Side-chain swaps in a nanobody designed against a bacterial FeoA-like protein

The target was a bacterial ferrous iron transporter FeoA-like domain-containing protein.

Target sequence: MSLFEGEKGNCYEVKGLYVEEGITRRLQALGLNDGTVITVLNRKKNGALIIRVRGTRLAIGKHISQGIEVEEKSNEK

Starting nanobody, numbered sequentially along the chain: EVQLVESGGGLVQPGGSLRLSCAASGRTDGLKFLAWFRQAPGQEREFVAGILLRGGRALYADSVRGRFTNSRDNSKNTLYLQMNSLRAEDTAVYYCAAILRSRRFPTISESNFDYWGQGTLVTVSS

This is the structural model for those sequences.
């Protein structure tokens, strides 16, 4: 599933980045790497997601979140 | 053990259309993402378009968005690239490439693709 489909309050494990290479480098530098767990904190009116990565809050635009492949995390690791 | 064979390249005038095909054979059930790259003379190979095989999600480089369309014939394991409103800048050798399902963290950089075709030449010229 893509991160864009993520629900508020849920955790997701990052599985791949299908976004423009410059954006890929930025996301990886901010901690979105293999197996990183992220939490969706909120969704803005314009479709942007507010997420938490390694203790940092990030706003991710719609087109970027549509390119982030994730897997929903159960309550185990 | 996957072979990718491109076809459909040729000479076309500016503003014209062309449809490329990539036939995948071998152990294709292990593929996750099929994509087109292109390389103009003296340039680096660049991503053009791709499709995730589960769900059929298509992704495009900004330079071709709105002009090129990926589609897939699931019954034939064939990826198509419909190229419309062609420009001289689209002249390149077009390559089909694939990412395996086993790749842990795929990105759309060239080094993350496990299989490559030999390419098909597209020339856009008046």
């Amino acid at each position: 599933m893509s991160l864009f489909e993520g629900e508020k309050g849920n955790c997701y494990e990052v599985k791949g980045l299908y976004v423009e290479e410059g954006i890929t480098r930025r996301l990886q530098a901010l901690g979105l790497n293999d197996g990183t767990v992220i939490t969706v904190l909120n969704r803005k009116k314009n479709g942007a997601l507010i997420i938490r990565v390694r203790g940092t809050r990030l706003a991710i635009g719609k087109h970027i979140s549509q390119g982030i492949e994730v897997e929903e995390k159960s309550n185990e690791k | 053990e996957v072979q990718l064979v491109e076809s459909g390249g040729g000479l076309v005038q500016p503003g014209g259309s062309l449809r490329l095909s990539c036939a995948a054979s071998g152990r294709t059930d292990g593929l996750k993402f099929l994509a087109w790259f292109r390389q103009a003379p003296g340039q680096e190979r660049e991503f053009v378009a791709g499709i995730l095989l589960r769900g059929g999600r298509a992704l495009y480089a900004d330079s071709v968005r709105g002009r090129f369309t990926n589609s897939r014939d699931n019954s034939k394991n064939t990826l198509y690239l419909q190229m419309n409103s062609l420009r001289a800048e689209d002249t390149a050798v077009y390559y089909c490439a694939a990412i395996l399902r086993s790749r842990r963290f795929p990105t759309i950089s060239e080094s993350n693709f496990d299989y490559w075709g030999q390419g098909t030449l597209v020339t856009v010229s008046s």

All structures and binding outcomes below were computational estimates, and none was measured.

With Phe105 to His in CDR3, the binder was expected to bind less tightly than the starting design. The phenyl ring had rested against target Val14 through Leu17, Asn33 and Asp34, whereas the histidine variant could not be placed reliably. A smaller, more polar ring probably suited this patch less well.

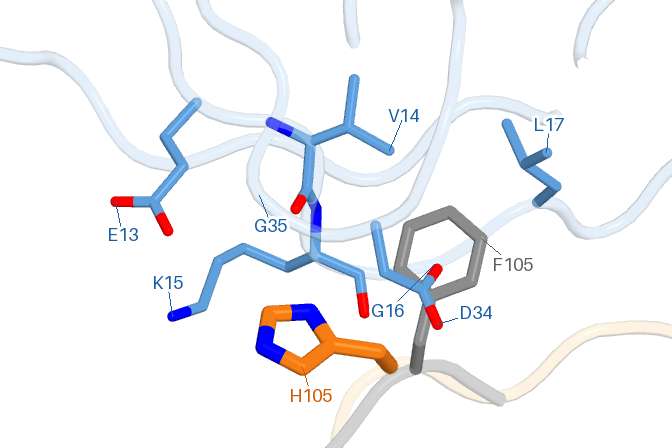
Phe105 to His near target Val14 through Leu17 and Asp34, with the old side chain gray, the new one orange and target residues blue. In every panel, a dashed line is a polar contact in that particular model; some don't hold up in repeat predictions, and the text doesn't count them.

Under Phe33 to Tyr in CDR1, the interface was predicted to become stronger. Both rings lay against target Tyr18, and the added hydroxyl made no identified hydrogen bond. Binder Leu59 moved from target Tyr18 to Val19, and binder Pro106 lost touch with target Gly16, but these shifts did not clearly explain the gain. This variant became the running best.

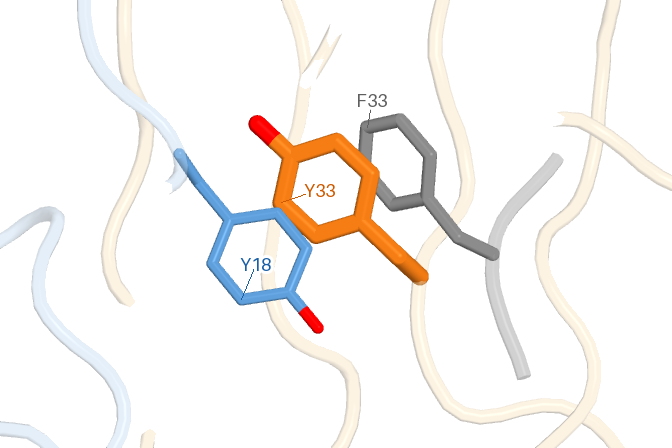
Phe33 to Tyr beside target Tyr18.

In the variant combining Tyr33 to His, Leu59 to Asp in CDR2 and Thr107 to Arg in CDR3, the binder's predicted hold was far weaker. The original residues had touched target Tyr18, Val19 and Thr24, respectively, and no dependable pose remained. Putting charges at nonpolar contacts may have been costly, although no single swap could be blamed.

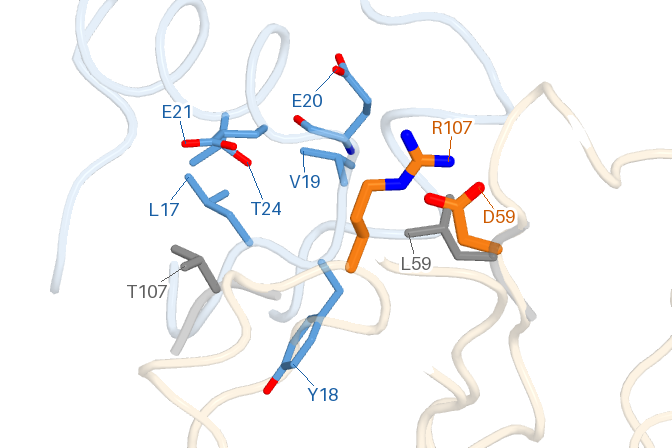
Thr107 to Arg and Leu59 to Asp, overlaid on the earlier design's pose, near target Leu17 through Glu21 and Thr24.

With Thr107 to Tyr, the binder was expected to bind less tightly. Tyrosine kept the contact with Thr24, in a target helix, and also reached target Leu17, while binder Pro106 regained target Gly16. The extra contacts did not help, perhaps because a large ring fitted awkwardly here.

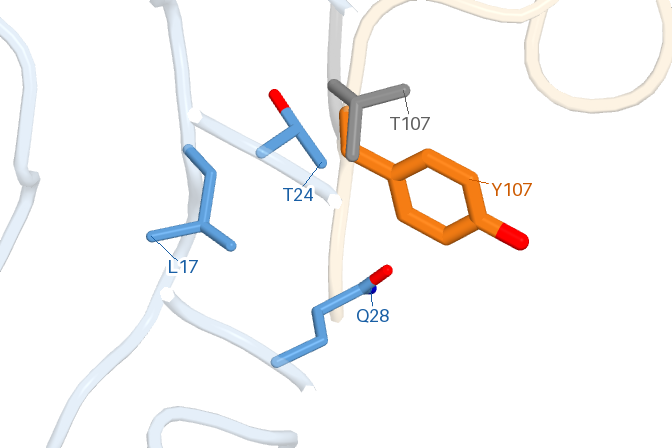
Thr107 to Tyr near target Leu17, Thr24 and Gln28.

Under Phe105 to Arg, the modelled interface became weaker. Phenylalanine had provided broad packing and a backbone hydrogen bond to target Lys15, while arginine left the binding pose uncertain. Despite the nearby acidic target Asp34, the site appeared to prefer a hydrophobic group to a charged one.

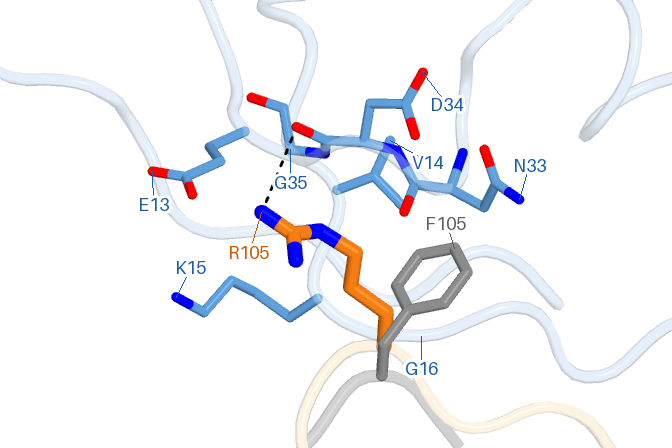
Phe105 to Arg near target Val14, Lys15, Gly16, Asn33 and Asp34.

In the Leu59 to Met variant, the computed hold on the target was essentially unchanged. The side chain left target Val19 for Gln66 and Gly67, and binder Leu52 picked up target Glu69. One set of contacts seemed to offset the other, and Leu59 was retained.

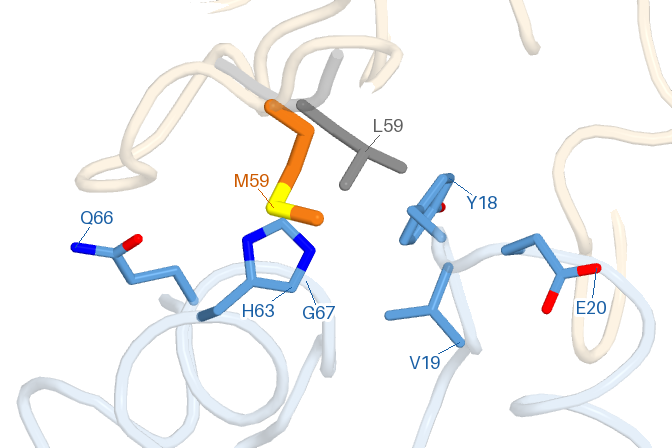
Leu59 to Met near target Val19, Gln66 and Gly67.

With Ile108 to Val in CDR3, the binder was expected to bind about as tightly. The shorter side chain kept target Tyr18 but no longer reached Val19. Binder Thr107 also lost target Thr24, and framework Asp62 approached the like-charged target Glu20. Preserving the Tyr18 contact was apparently sufficient, though the swap was not adopted.

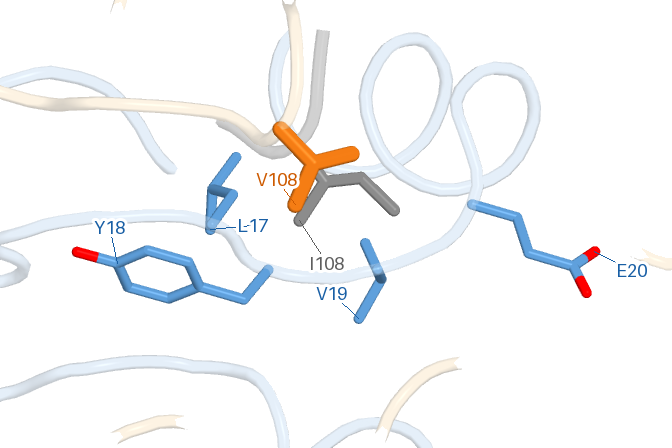
Ile108 to Val near target Tyr18 and Val19.

Under Arg104 to Asn in CDR3, the predicted interface became neither stronger nor weaker. Arginine had leaned on target Asp34 and formed a salt bridge with it, while asparagine offered a hydrogen bond instead. A neutral polar partner therefore seemed adequate, but Arg104 stayed in the running best.

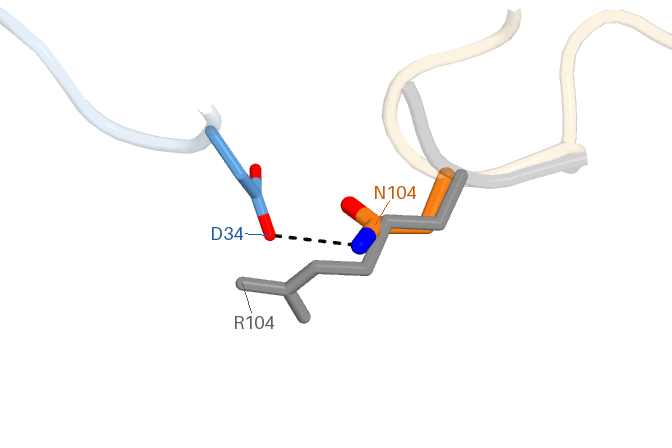
Arg104 to Asn beside target Asp34.

In the Leu52 to Ile variant, altered in CDR2, the predicted hold was weaker. Both isomers touched target Tyr18, but their surroundings differed. Binder Lys32 lost its salt bridge to target Glu69, binder Arg57 traded target Gln66 for Ser2, and binder Leu59 traded target Val19 for Tyr18. Branching next to the backbone may have unsettled these neighbors, and a new contact between binder Arg65 and target His63 did not compensate.

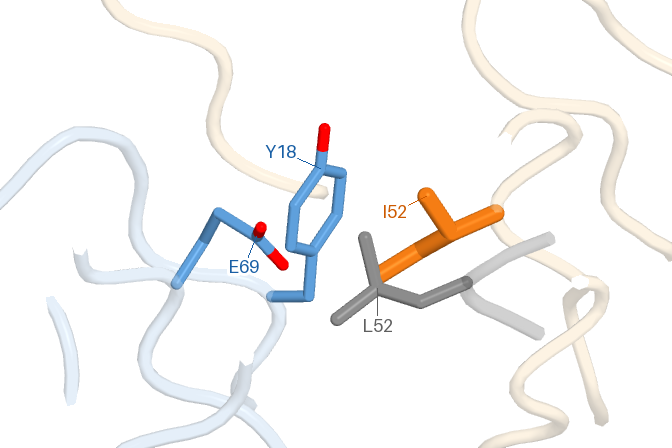
Leu52 to Ile near target Tyr18 and Glu69.

With Ile108 to Tyr, the binder was expected to bind far less tightly. Isoleucine had nestled against target Tyr18 and Val19, whereas tyrosine yielded no trustworthy complex. Since valine had been tolerated, the likely problem was too little room for an aromatic ring.

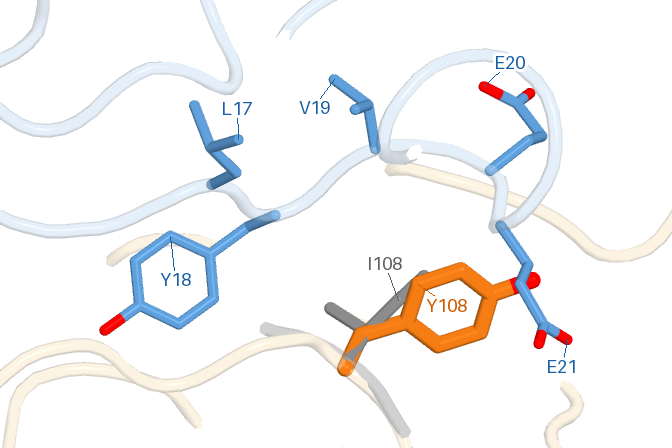
Ile108 to Tyr near target Leu17 through Glu21.

Under Thr107 to Ile, the interface was predicted to become stronger. Isoleucine kept the contact with target Thr24, and binder Pro106 again touched target Gly16. That second contact had also appeared with Tyr107, so it could not alone explain the gain. More plausibly, isoleucine preserved threonine's branched shape while replacing its hydroxyl with a nonpolar group. This variant became the running best.

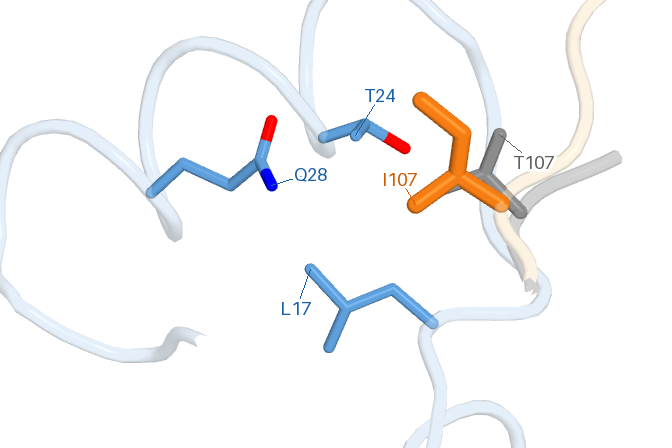
Thr107 to Ile near target Leu17, Thr24 and Gln28.

In the Pro106 to Ala variant, also in CDR3, the computed hold was stronger. Alanine gave up packing against target Gly16, kept Tyr18 and the backbone hydrogen bond to Leu17, and added one to Lys15. Unlike proline, alanine has a backbone NH to donate, which probably improved pairing with this target strand. Binder Lys32 and Leu52 also came to rest on target Glu69. The swap was carried forward.

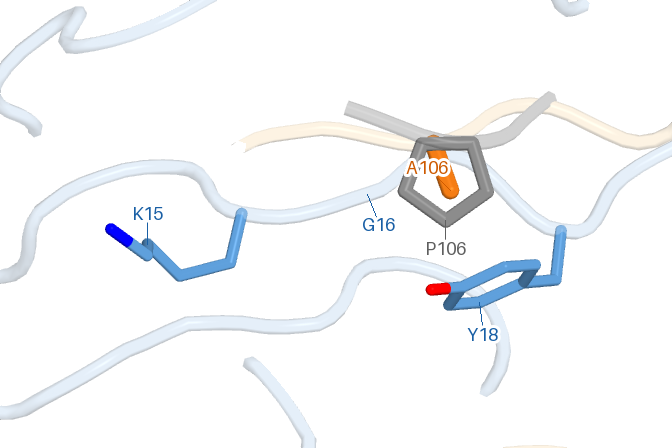
Pro106 to Ala near target Lys15, Gly16 and Tyr18.

With Arg54 to Lys in CDR2, Arg104 to Gly and Phe105 to Leu together, the binder was expected to bind far less tightly. Position 54 lost its faint contact with target Met1, Ser2 and Glu5, and glycine forfeited the salt bridge to target Asp34. Leucine covered most of phenylalanine's patch but missed target Leu17. Binder Lys32 and Leu52 also stopped packing against target Glu69. New hydrogen bonds formed, including one to target Asp34, but apparently did not offset these losses, which could not be assigned to any one swap.

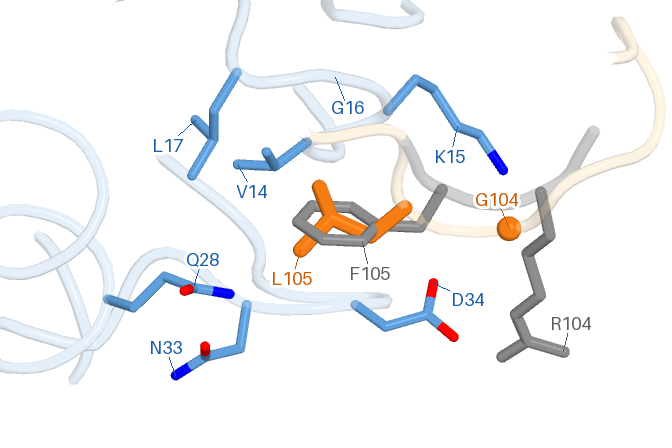
Phe105 to Leu and Arg104 to Gly near target Val14 through Leu17, Asn33 and Asp34.

Under Leu52 to Arg, the modelled interface became neither stronger nor weaker. Arginine preserved the packing against target Ser2, Tyr18 and Glu69, and both it and binder Arg57 gained hydrogen bonds to target Gln66. Its long stem could presumably stand in for leucine, while the new bonds may only have repaid the cost of displacing water. The running best was unchanged.

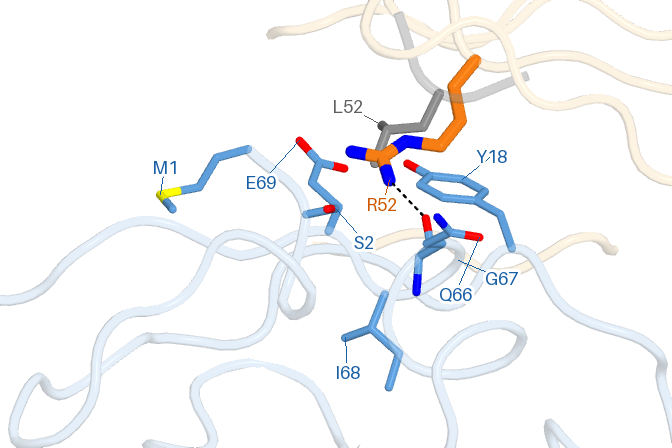
Leu52 to Arg near target Ser2, Tyr18, Gln66 and Glu69.

In the Leu100 to Gly variant, the predicted hold was about the same. Neither residue at this CDR3 position touched the target consistently, which probably explained the indifference. Leu100 was kept.

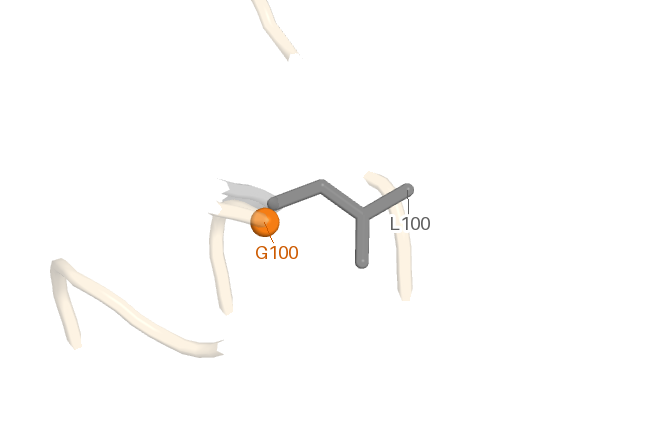
Leu100 to Gly, with no target residue close enough to be drawn.

With Leu52 to Arg, Ala58 to Leu in CDR2 and Ile108 to Leu combined, the binder was expected to bind more tightly. Arg52 kept target Tyr18 and Glu69 and exchanged the Ser2 contact for a hydrogen bond to the Met1 backbone. Position 58 made no lasting target contact before or after, and position 108 stayed on target Tyr18. Binder Arg54 gained a salt bridge to target Glu5 and binder Arg57 bonded to the Tyr18 backbone, while binder Ala106 lost its Tyr18 contact. Arg52 alone had been neutral, so the gain seemed to involve the other swaps, whose effects were not separated. All three were kept.

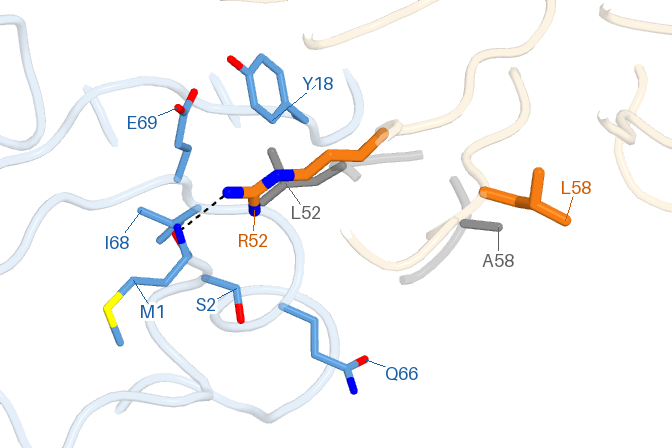
Leu52 to Arg and Ala58 to Leu near target Met1, Ser2, Tyr18 and Glu69.

This variant was the best overall, with a confidently modelled interface and far stronger predicted binding than the start. It carried Tyr33, Arg52, Leu58, Ala106, Ile107 and Leu108.

Final sequence: EVQLVESGGGLVQPGGSLRLSCAASGRTDGLKYLAWFRQAPGQEREFVAGIRLRGGRLLYADSVRGRFTNSRDNSKNTLYLQMNSLRAEDTAVYYCAAILRSRRFAILSESNFDYWGQGTLVTVSS

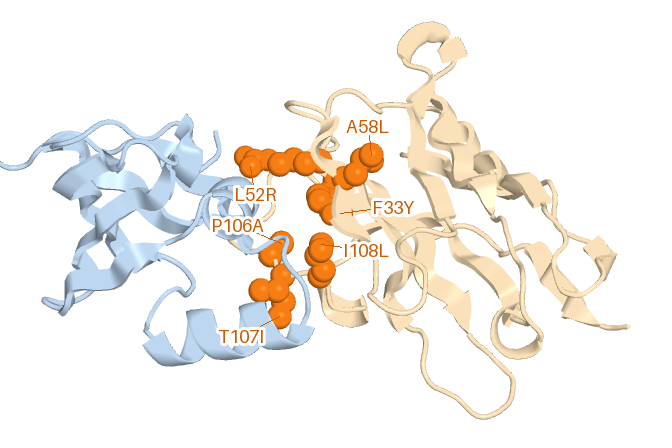
The final complex, with the target pale blue, the binder pale orange and side chains differing from the start shown as orange spheres.

Overall, the predictions favored a binder that surrounded target Tyr18 and lay along the preceding strand. In CDR3, this meant phenylalanine at 105, a free backbone NH at 106, a branched nonpolar residue at 107 against target Leu17 and Thr24, and a modest aliphatic residue at 108. Around target Tyr18, they also favored tyrosine at binder position 33 and leucine or arginine at 52. Basic binder residues 32, 54 and 104 paired with target Glu69, Glu5 and Asp34, although asparagine sufficed at 104. The predictions disfavored histidine or arginine at 105, tyrosine at 107 or 108, and isoleucine at 52.